# Fitting a helical minibinder to the molybdopterin synthase sulfur carrier subunit

The surface this binder covers is a set of strands and their adjoining loops, running out to the target's C-terminal tail and mixing hydrophobic side chains with acidic ones. The target is the molybdopterin synthase sulfur carrier subunit from Basidiomycota, and the binder is a 76-residue minibinder. Every structure and binding outcome here comes from computation rather than experiment.

Target sequence: MSRPTITVLYFASASTATGLTTETVPIPESGQTLSELATILTARHPNASNLKEILDSSQWSVDCEMIDEPEKLVLKGGEEVAVICPVSGG

Starting binder: SMEKKVRDYFVIVAYILQEEGFAEMADEKASQLLLPELDLESLLEQVKEVEEIVKEEDKEAVRQFIRVLREAIAQQ

A model of the two together, with the target as the first chain:
């Protein structure tokens, strides 16, 4: 049985760092806390050396809803997660 | 809150722009979400222009954002 997945949408500096606008990311069947997603995405893109810094300063959207407390949201699979990050100087 | 609702709809518009191939515009719109305060009247004019350029299938979602922006402006 395949793991559940989410869709990650990259904008601005995150898109430049990863070279992607979107990515399908598998998550644990038990769920994935949103605040921990930055570590997972950084590990998937080892050649994007500035990605961790970009993601650490980003805000997050899940299914088109901005999330105030990412440490309290658990992804179950099927969500669209957008990385909202600065374009420059951010 | 009304501000959060506006920002949530703004994410939808940034996503639409990216999917339709307006990547630079999508990035610009997404970066505006990080501003501590939004200029709602400026956003309304920007979003009216977005409605004109997007595909017909996406125009209704943009119109919903326009309605939300008008409501937010009225509540200031």
């Amino acid at each position: 049985m395949s793991r559940p997945t989410i869709t990650v949408l990259y904008f601005a500096s995150a898109s430049t760092a990863t070279g992607l606008t979107t990515e399908t990311v598998p998550i644990p069947e038990s769920g994935q806390t949103l605040s921990e997603l930055a570590t997972i995405l950084t590990a998937r893109h080892p050649n994007a050396s500035n990605l961790k810094e970009i993601l650490d300063s980003s805000q997050w959207s899940v299914d088109c809803e901005m999330i105030d407390e990412p440490e309290k949201l658990v992804l179950k699979g099927g969500e669209e997660v957008a990385v909202i990050c600065p374009v420059s100087g951010g | 809150s009304m501000e959060k609702k506006v920002r949530d709809y703004f994410v939808i518009v940034a996503y639409i722009l990216q999917e339709e191939g307006f990547a630079e515009m999508a990035d610009e719109k997404a970066s505006q979400l990080l501003l501590p305060e939004l200029d709602l009247e400026s956003l309304l004019e920007q979003v009216k222009e977005v409605e004109e350029i997007v595909k017909e299938e996406d125009k209704e979602a943009v119109r919903q954002f326009i309605r939300v922006l008008r409501e937010a402006i009225a509540q200031q």

Each variant is made from the best design so far and compared with it. Target residues are always marked as the target's, and all others belong to the binder.

## The binder's first and second helices

The first variant combines R7V, A26K and L34I, and predicted binding is diminished. Position 7 lies in helix 1 and the other two in helix 2. Neither this variant nor the start can be placed reliably on the target, so contacts cannot explain the difference. The start remains the best design so far.

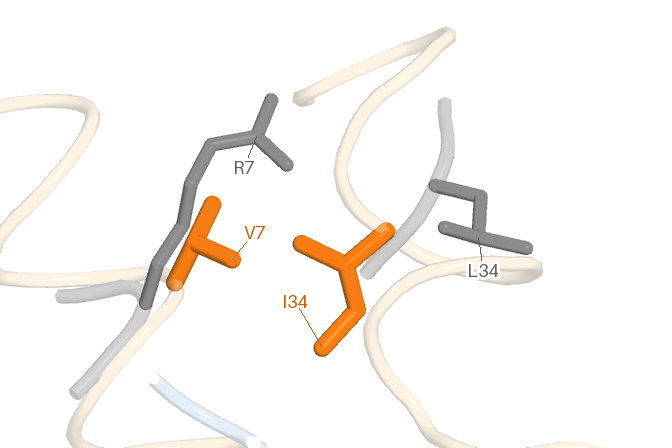
L34I and R7V with the old binder laid onto the new pose, old side chains in gray and new in orange; target residues, blue in other close-ups, are too distant to draw. These views use one predicted model apiece and draw its polar contacts as dashes; the description keeps to bonds found in a majority of the models.

Once D8S, Y15K and A23L are in the sequence, affinity is predicted to be much higher. The binder now takes up a definite position. In helix 1, S8 hydrogen-bonds to the backbone of target C64, while K15 lies against target L9 and forms a salt bridge with target E80. In helix 2, L23 just grazes target T21.

Removing a negative charge and adding a positive one plausibly suits this acidic surface, though no single substitution can take the credit. All three are carried forward.

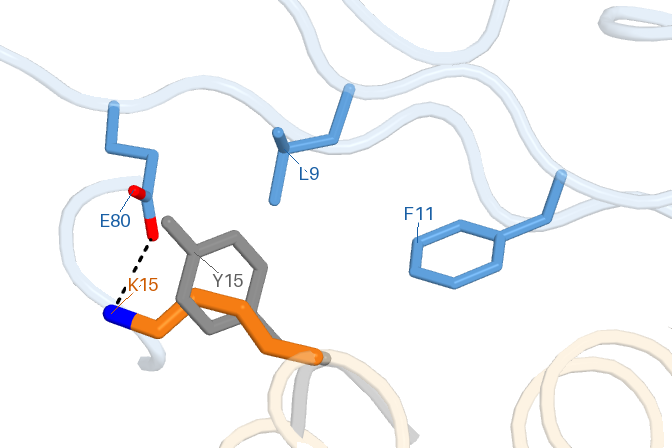
Y15K beside target L9, F11 and E80.

## The target's strands and the region around its F11

The predicted consequence of V11W, L23D and D27N is greatly weakened binding. Beforehand, V11 in helix 1 fits against target S61 and C64, and D27 in helix 2 touches target F11 and hydrogen-bonds to the backbone of target A12. Afterward, there is no dependable binding mode. Tryptophan may be too large for the valine's space, but the other two substitutions could also contribute.

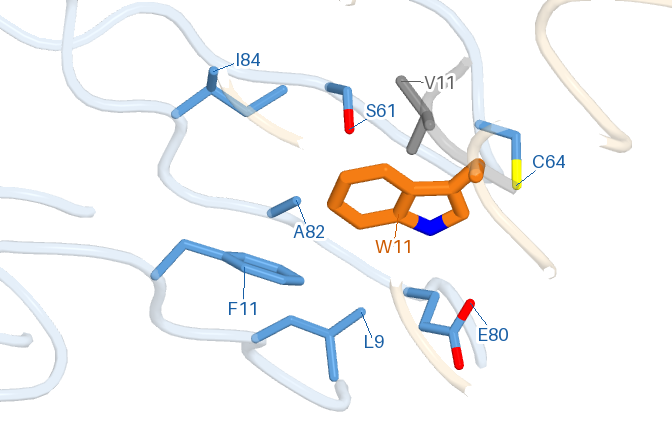
V11W among target residues including S61, C64, A82 and I84.

The A14Y variant's computed affinity drops sharply. A14, in helix 1, rests its methyl group against target F11, and with tyrosine there the binder no longer docks convincingly. Since this is the only change, a reasonable inference is that the helix passes too close to the target's ring to accommodate a second one.

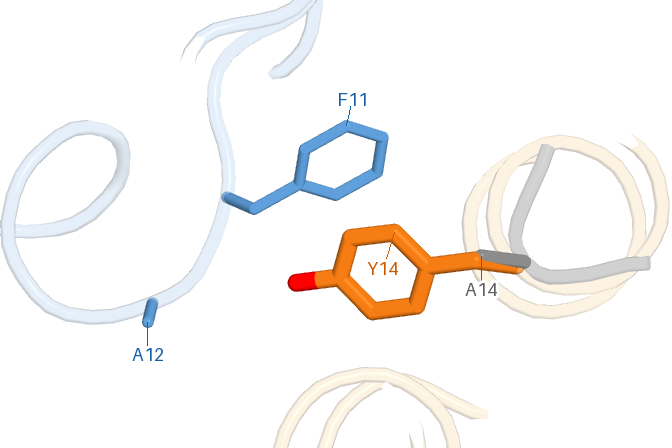
A14Y next to target F11 and A12.

The variant carrying K15Y, E28W and L34H is expected to engage the target far less strongly than the best design so far. It replaces the lysine that pairs with target E80, a glutamate that brushes target V87, and a leucine nestled against target Q59, I84, C85 and P86. No clear complex emerges. Both designs with Y15 lack a settled position, which is suggestive, but the tyrosine is never tested alone.

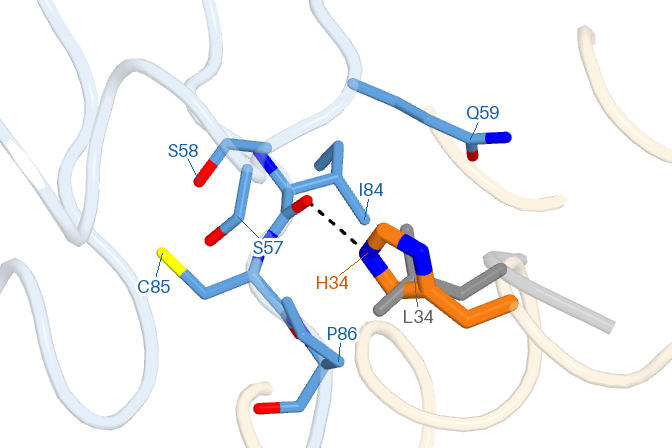
L34H with nearby target residues, including Q59, I84, C85 and P86.

With Q18E, the binder is predicted to grip the target far worse. Q18, in helix 1, hydrogen-bonds to the backbone of target Y10 and lies against target F11 and T21, whereas the variant cannot be positioned with any certainty. Glutamate has nearly the same shape, but it is charged and lacks the amide's hydrogen-bond donor. The likely trouble is a lost backbone bond, a partly buried charge, or both.

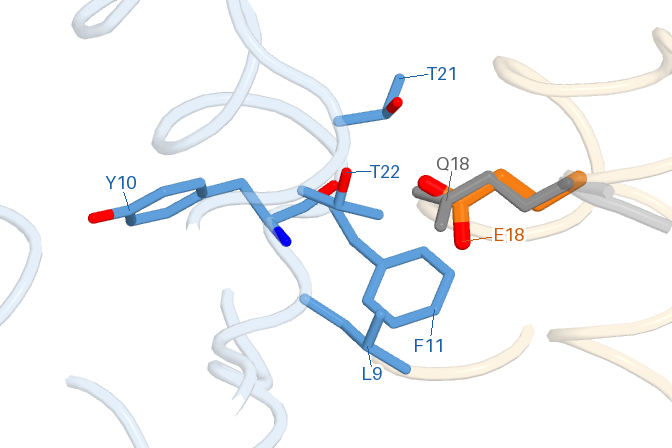
Q18E, with the variant laid onto the earlier design's pose, near target Y10, F11 and T21.

## The loop holding target C64 and E65

Next come K4H, S8L and E28F, which together diminish predicted binding. In helix 1, H4 still touches target E65 but lacks the lysine's salt bridge, and L8 touches target C64 without the serine's backbone hydrogen bond. F28 stays at the fringe of target V87, and L33 gains contact with target M66. Trading two polar interactions for simple packing may be the cost.

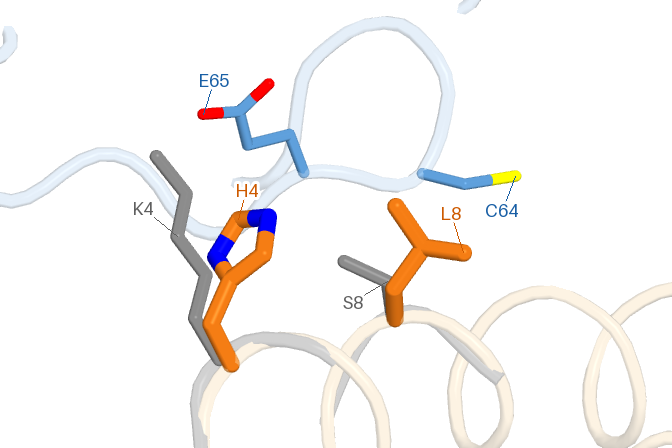
S8L and K4H facing target C64 and E65.

Once K4Y, A14T and E28Q are in place, modelled affinity is lower. Y4 offers target E65 a hydrogen bond instead of a salt bridge, T14 still meets target F11, and Q28 loses the light touch on target V87. Either the lost charge pair or a branched side chain in the tight spot at 14 could be responsible.

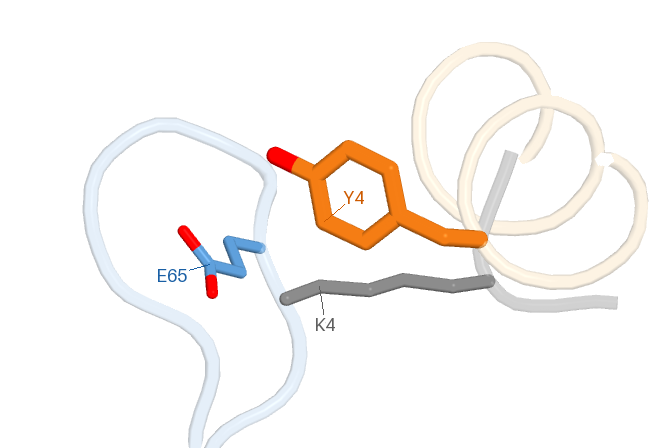
K4Y alongside target E65.

## Helix 1 along target L9 and Y10

The expected consequence of Q18T is weakened binding. Threonine keeps the contact with target T21 but gives up both target F11 and the hydrogen bond to target Y10. A26 also loses contact with target F11. Although threonine can donate a hydrogen bond, it is probably too short to reach this one.

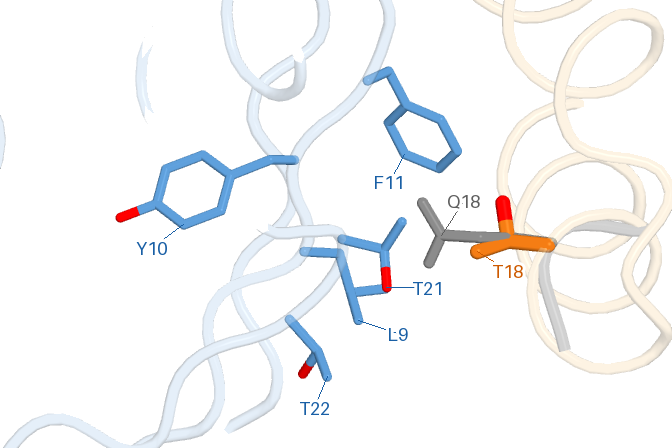
Q18T near target Y10, F11 and T21.

The K15G variant's predicted affinity falls steeply. The packing against target L9 and the salt bridge to target E80 both vanish, leaving only a faint contact with target F11, from which A26 again separates. Glycine also tends to destabilize helices. Packing, charge and helix preference all change at once, so this does not show that the charge itself is essential.

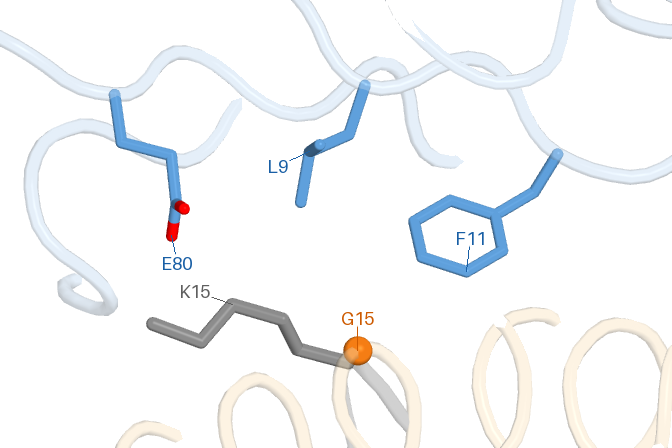
K15G with target L9, F11 and E80.

## Helix 2 near target I84, and helix 1 away from the interface

The L33W variant is predicted to engage the target about as strongly as the best design so far. L33 touches target I84, and tryptophan extends that to target S61 and M66. Meanwhile, S8 loses its hydrogen bond to target C64, V11 leaves target S61, and A26 leaves target F11. The gains and losses appear to cancel, and leucine stays.

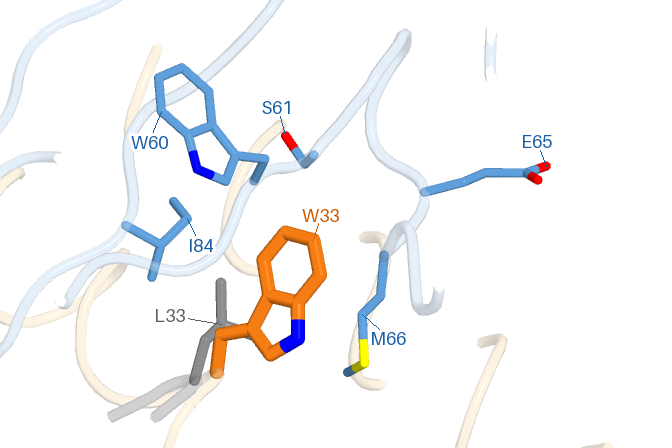
L33W among target residues including S61, M66 and I84.

With L34V, the computed grip on the target is far worse. Leucine reaches target Q59, I84, C85 and P86, where a strand runs into the tail, but the valine variant finds no reliable placement. Hydrophobicity alone seems insufficient here. Valine is shorter, branches closer to the backbone and is less comfortable in a helix.

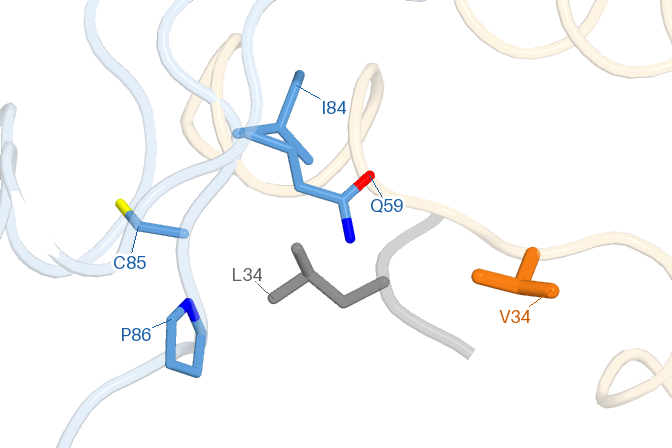
L34V, with the variant laid onto the earlier design's pose, beside target Q59, I84, C85 and P86.

Here the substitution is V6I, and predicted binding is essentially unaffected. Neither side chain at this helix 1 position makes lasting contact with the target, so an extra carbon would be expected to matter little. L33 picks up target M66 without evident benefit, and V6 is retained.

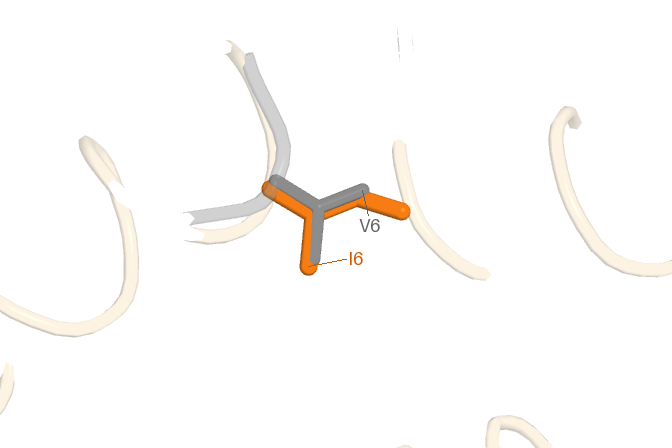
V6I, with no target residue close enough to draw.

## Target Y10 and the C-terminal tail

Once K4R, Q18S and S31V are introduced, affinity is expected to be lower. R4 keeps the salt bridge to target E65 and adds a hydrogen bond to the backbone of target M66. However, S18 loses the bond to target Y10 and only skims target F11 and T21. In helix 2, V31 keeps the serine's contact with target V87 but not with target P86. Elsewhere, L23 settles against target T21 and V11 leaves target S61. The shorter residue at 18 is a plausible cause, given Q18T.

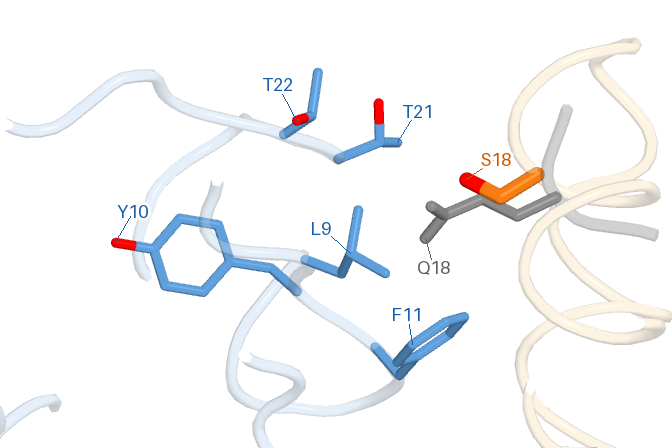
Q18S opposite target Y10, F11 and T21.

The modelled consequence of K4R, Q18A and S31A is weakened binding. R4 now pairs with target D68 instead of target E65 and again bonds to the backbone of target M66. A18 retains only a glancing contact with target F11, A31 touches target V87 alone, and E19 sits near the like-charged target E80. The arginine's new interactions apparently do not offset these changes.

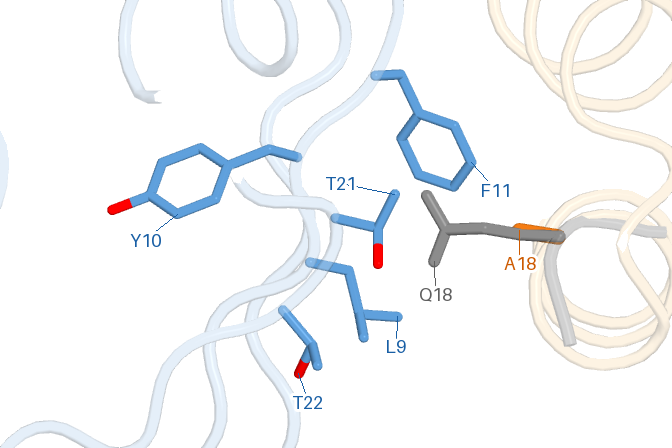
Q18A shown with target Y10, F11 and T21.

For the variant with Q18L, E28V and L34Y, predicted affinity decreases greatly. L18 lies against target L9, F11 and T21 but cannot hydrogen-bond to target Y10, and V28 has no stable partner. Y34 keeps the leucine's contacts and adds backbone hydrogen bonds to target S57, Q59 and I84, while V11 gains target M66.

These contacts do not readily explain so large a drop. The missing bond at 18 may contribute, as may E19 again approaching target E80.

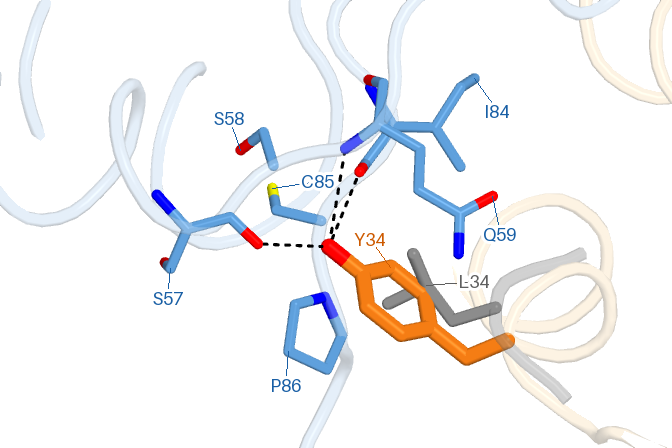
L34Y surrounded by target residues including S57, Q59, I84 and P86.

## Both helices around target C64

The I12R variant is predicted to engage the target more strongly than the best design so far. Both isoleucine and arginine at this helix 1 position rest against target C64, so the contacts offer no direct explanation. Arginine may preserve the packing through its aliphatic stem while adding longer-range attraction to the acidic surface. I12R is carried forward.

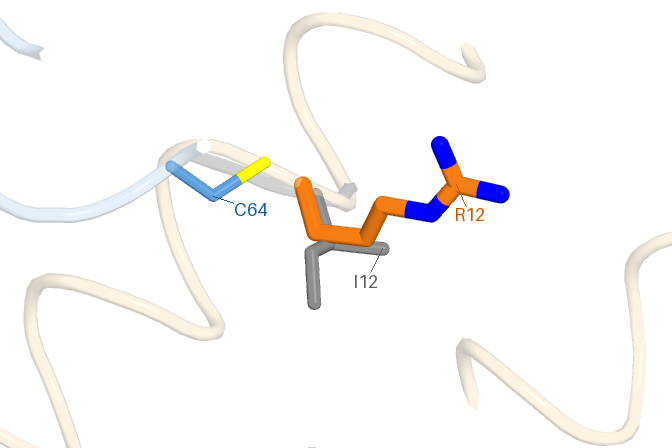
I12R next to target C64.

With Q18T, E28S and L33K, the binder's expected grip is much worse. K33 keeps target I84, adds target M66 and hydrogen-bonds to the backbone of target C64. Against that, T18 retains only target T21, S28 loses touch with target V87, V11 leaves target S61, and A26 leaves target F11. Q18T is already unfavorable alone, and placing a lysine among hydrophobic neighbors may add to the cost.

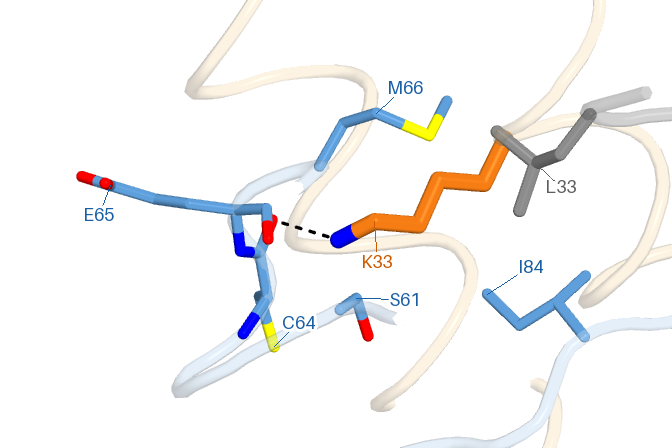
L33K near target C64, M66 and I84.

Here S8R, R12K and K15M are examined together, and predicted binding is enhanced. R8 exchanges the serine's backbone hydrogen bond for packing against target C64 and E65, with a salt bridge to the latter. K12 keeps the contact with target C64. M15 gives up the salt bridge to target E80 and spans target L9 and C64.

A charge at 15 is therefore dispensable in this setting, and what lysine and methionine share is a long, flexible chain that reaches target L9. The three contributions cannot be separated, and all three substitutions are kept.

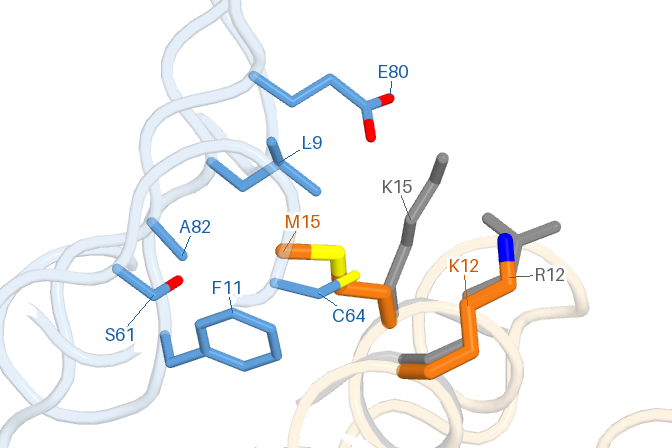
K15M and R12K with target residues including L9, C64 and E80.

## The whole interface

That last variant is the best design overall, with far better predicted binding than the start, from which it differs by D8R, I12K, Y15M and A23L.

Final binder: SMEKKVRRYFVKVAMILQEEGFLEMADEKASQLLLPELDLESLLEQVKEVEEIVKEEDKEAVRQFIRVLREAIAQQ

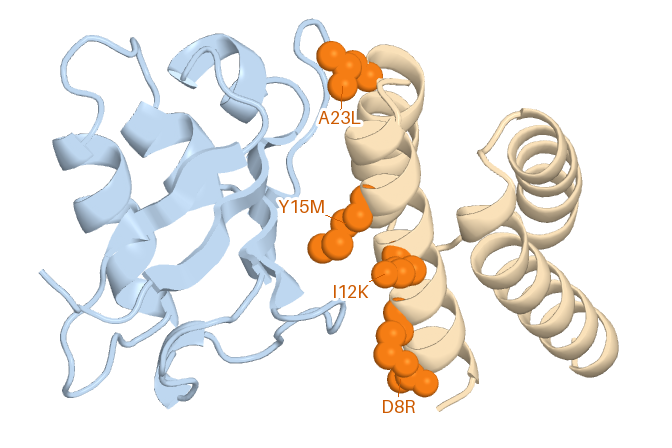
The whole final complex, with the target in pale blue, the binder in pale orange and side chains that differ from the start as orange spheres.

The predictions favor small side chains around target F11, which A14, A26 and A30 all contact, and a compact V11 against target S61, C64 and M66. Next to these they favor glutamine at 18, whose amide reaches the backbone of target Y10. Every variant that replaces it fares worse.

Toward the target's C64 and E65, the preference is for long, positively charged residues at 8 and 12, although only the effect of arginine at 12 is isolated. Position 15 does best with a long, flexible side chain such as methionine or lysine.

On helix 2, the favored anchor is leucine at 34, against target Q59, I84, C85 and P86. D27 and S31 add backbone hydrogen bonds to target A12 and V87 respectively, though neither is varied alone. Position 33 accepts leucine or tryptophan against target I84.

The clearest things to avoid are tyrosine at 14, glycine at 15, an acidic or shortened residue at 18, and valine at 34. Bulky aromatics at 11 and 15 are also suspect, on evidence from combined substitutions. In these predictions, extra contacts elsewhere do not make up for losing the glutamine at 18.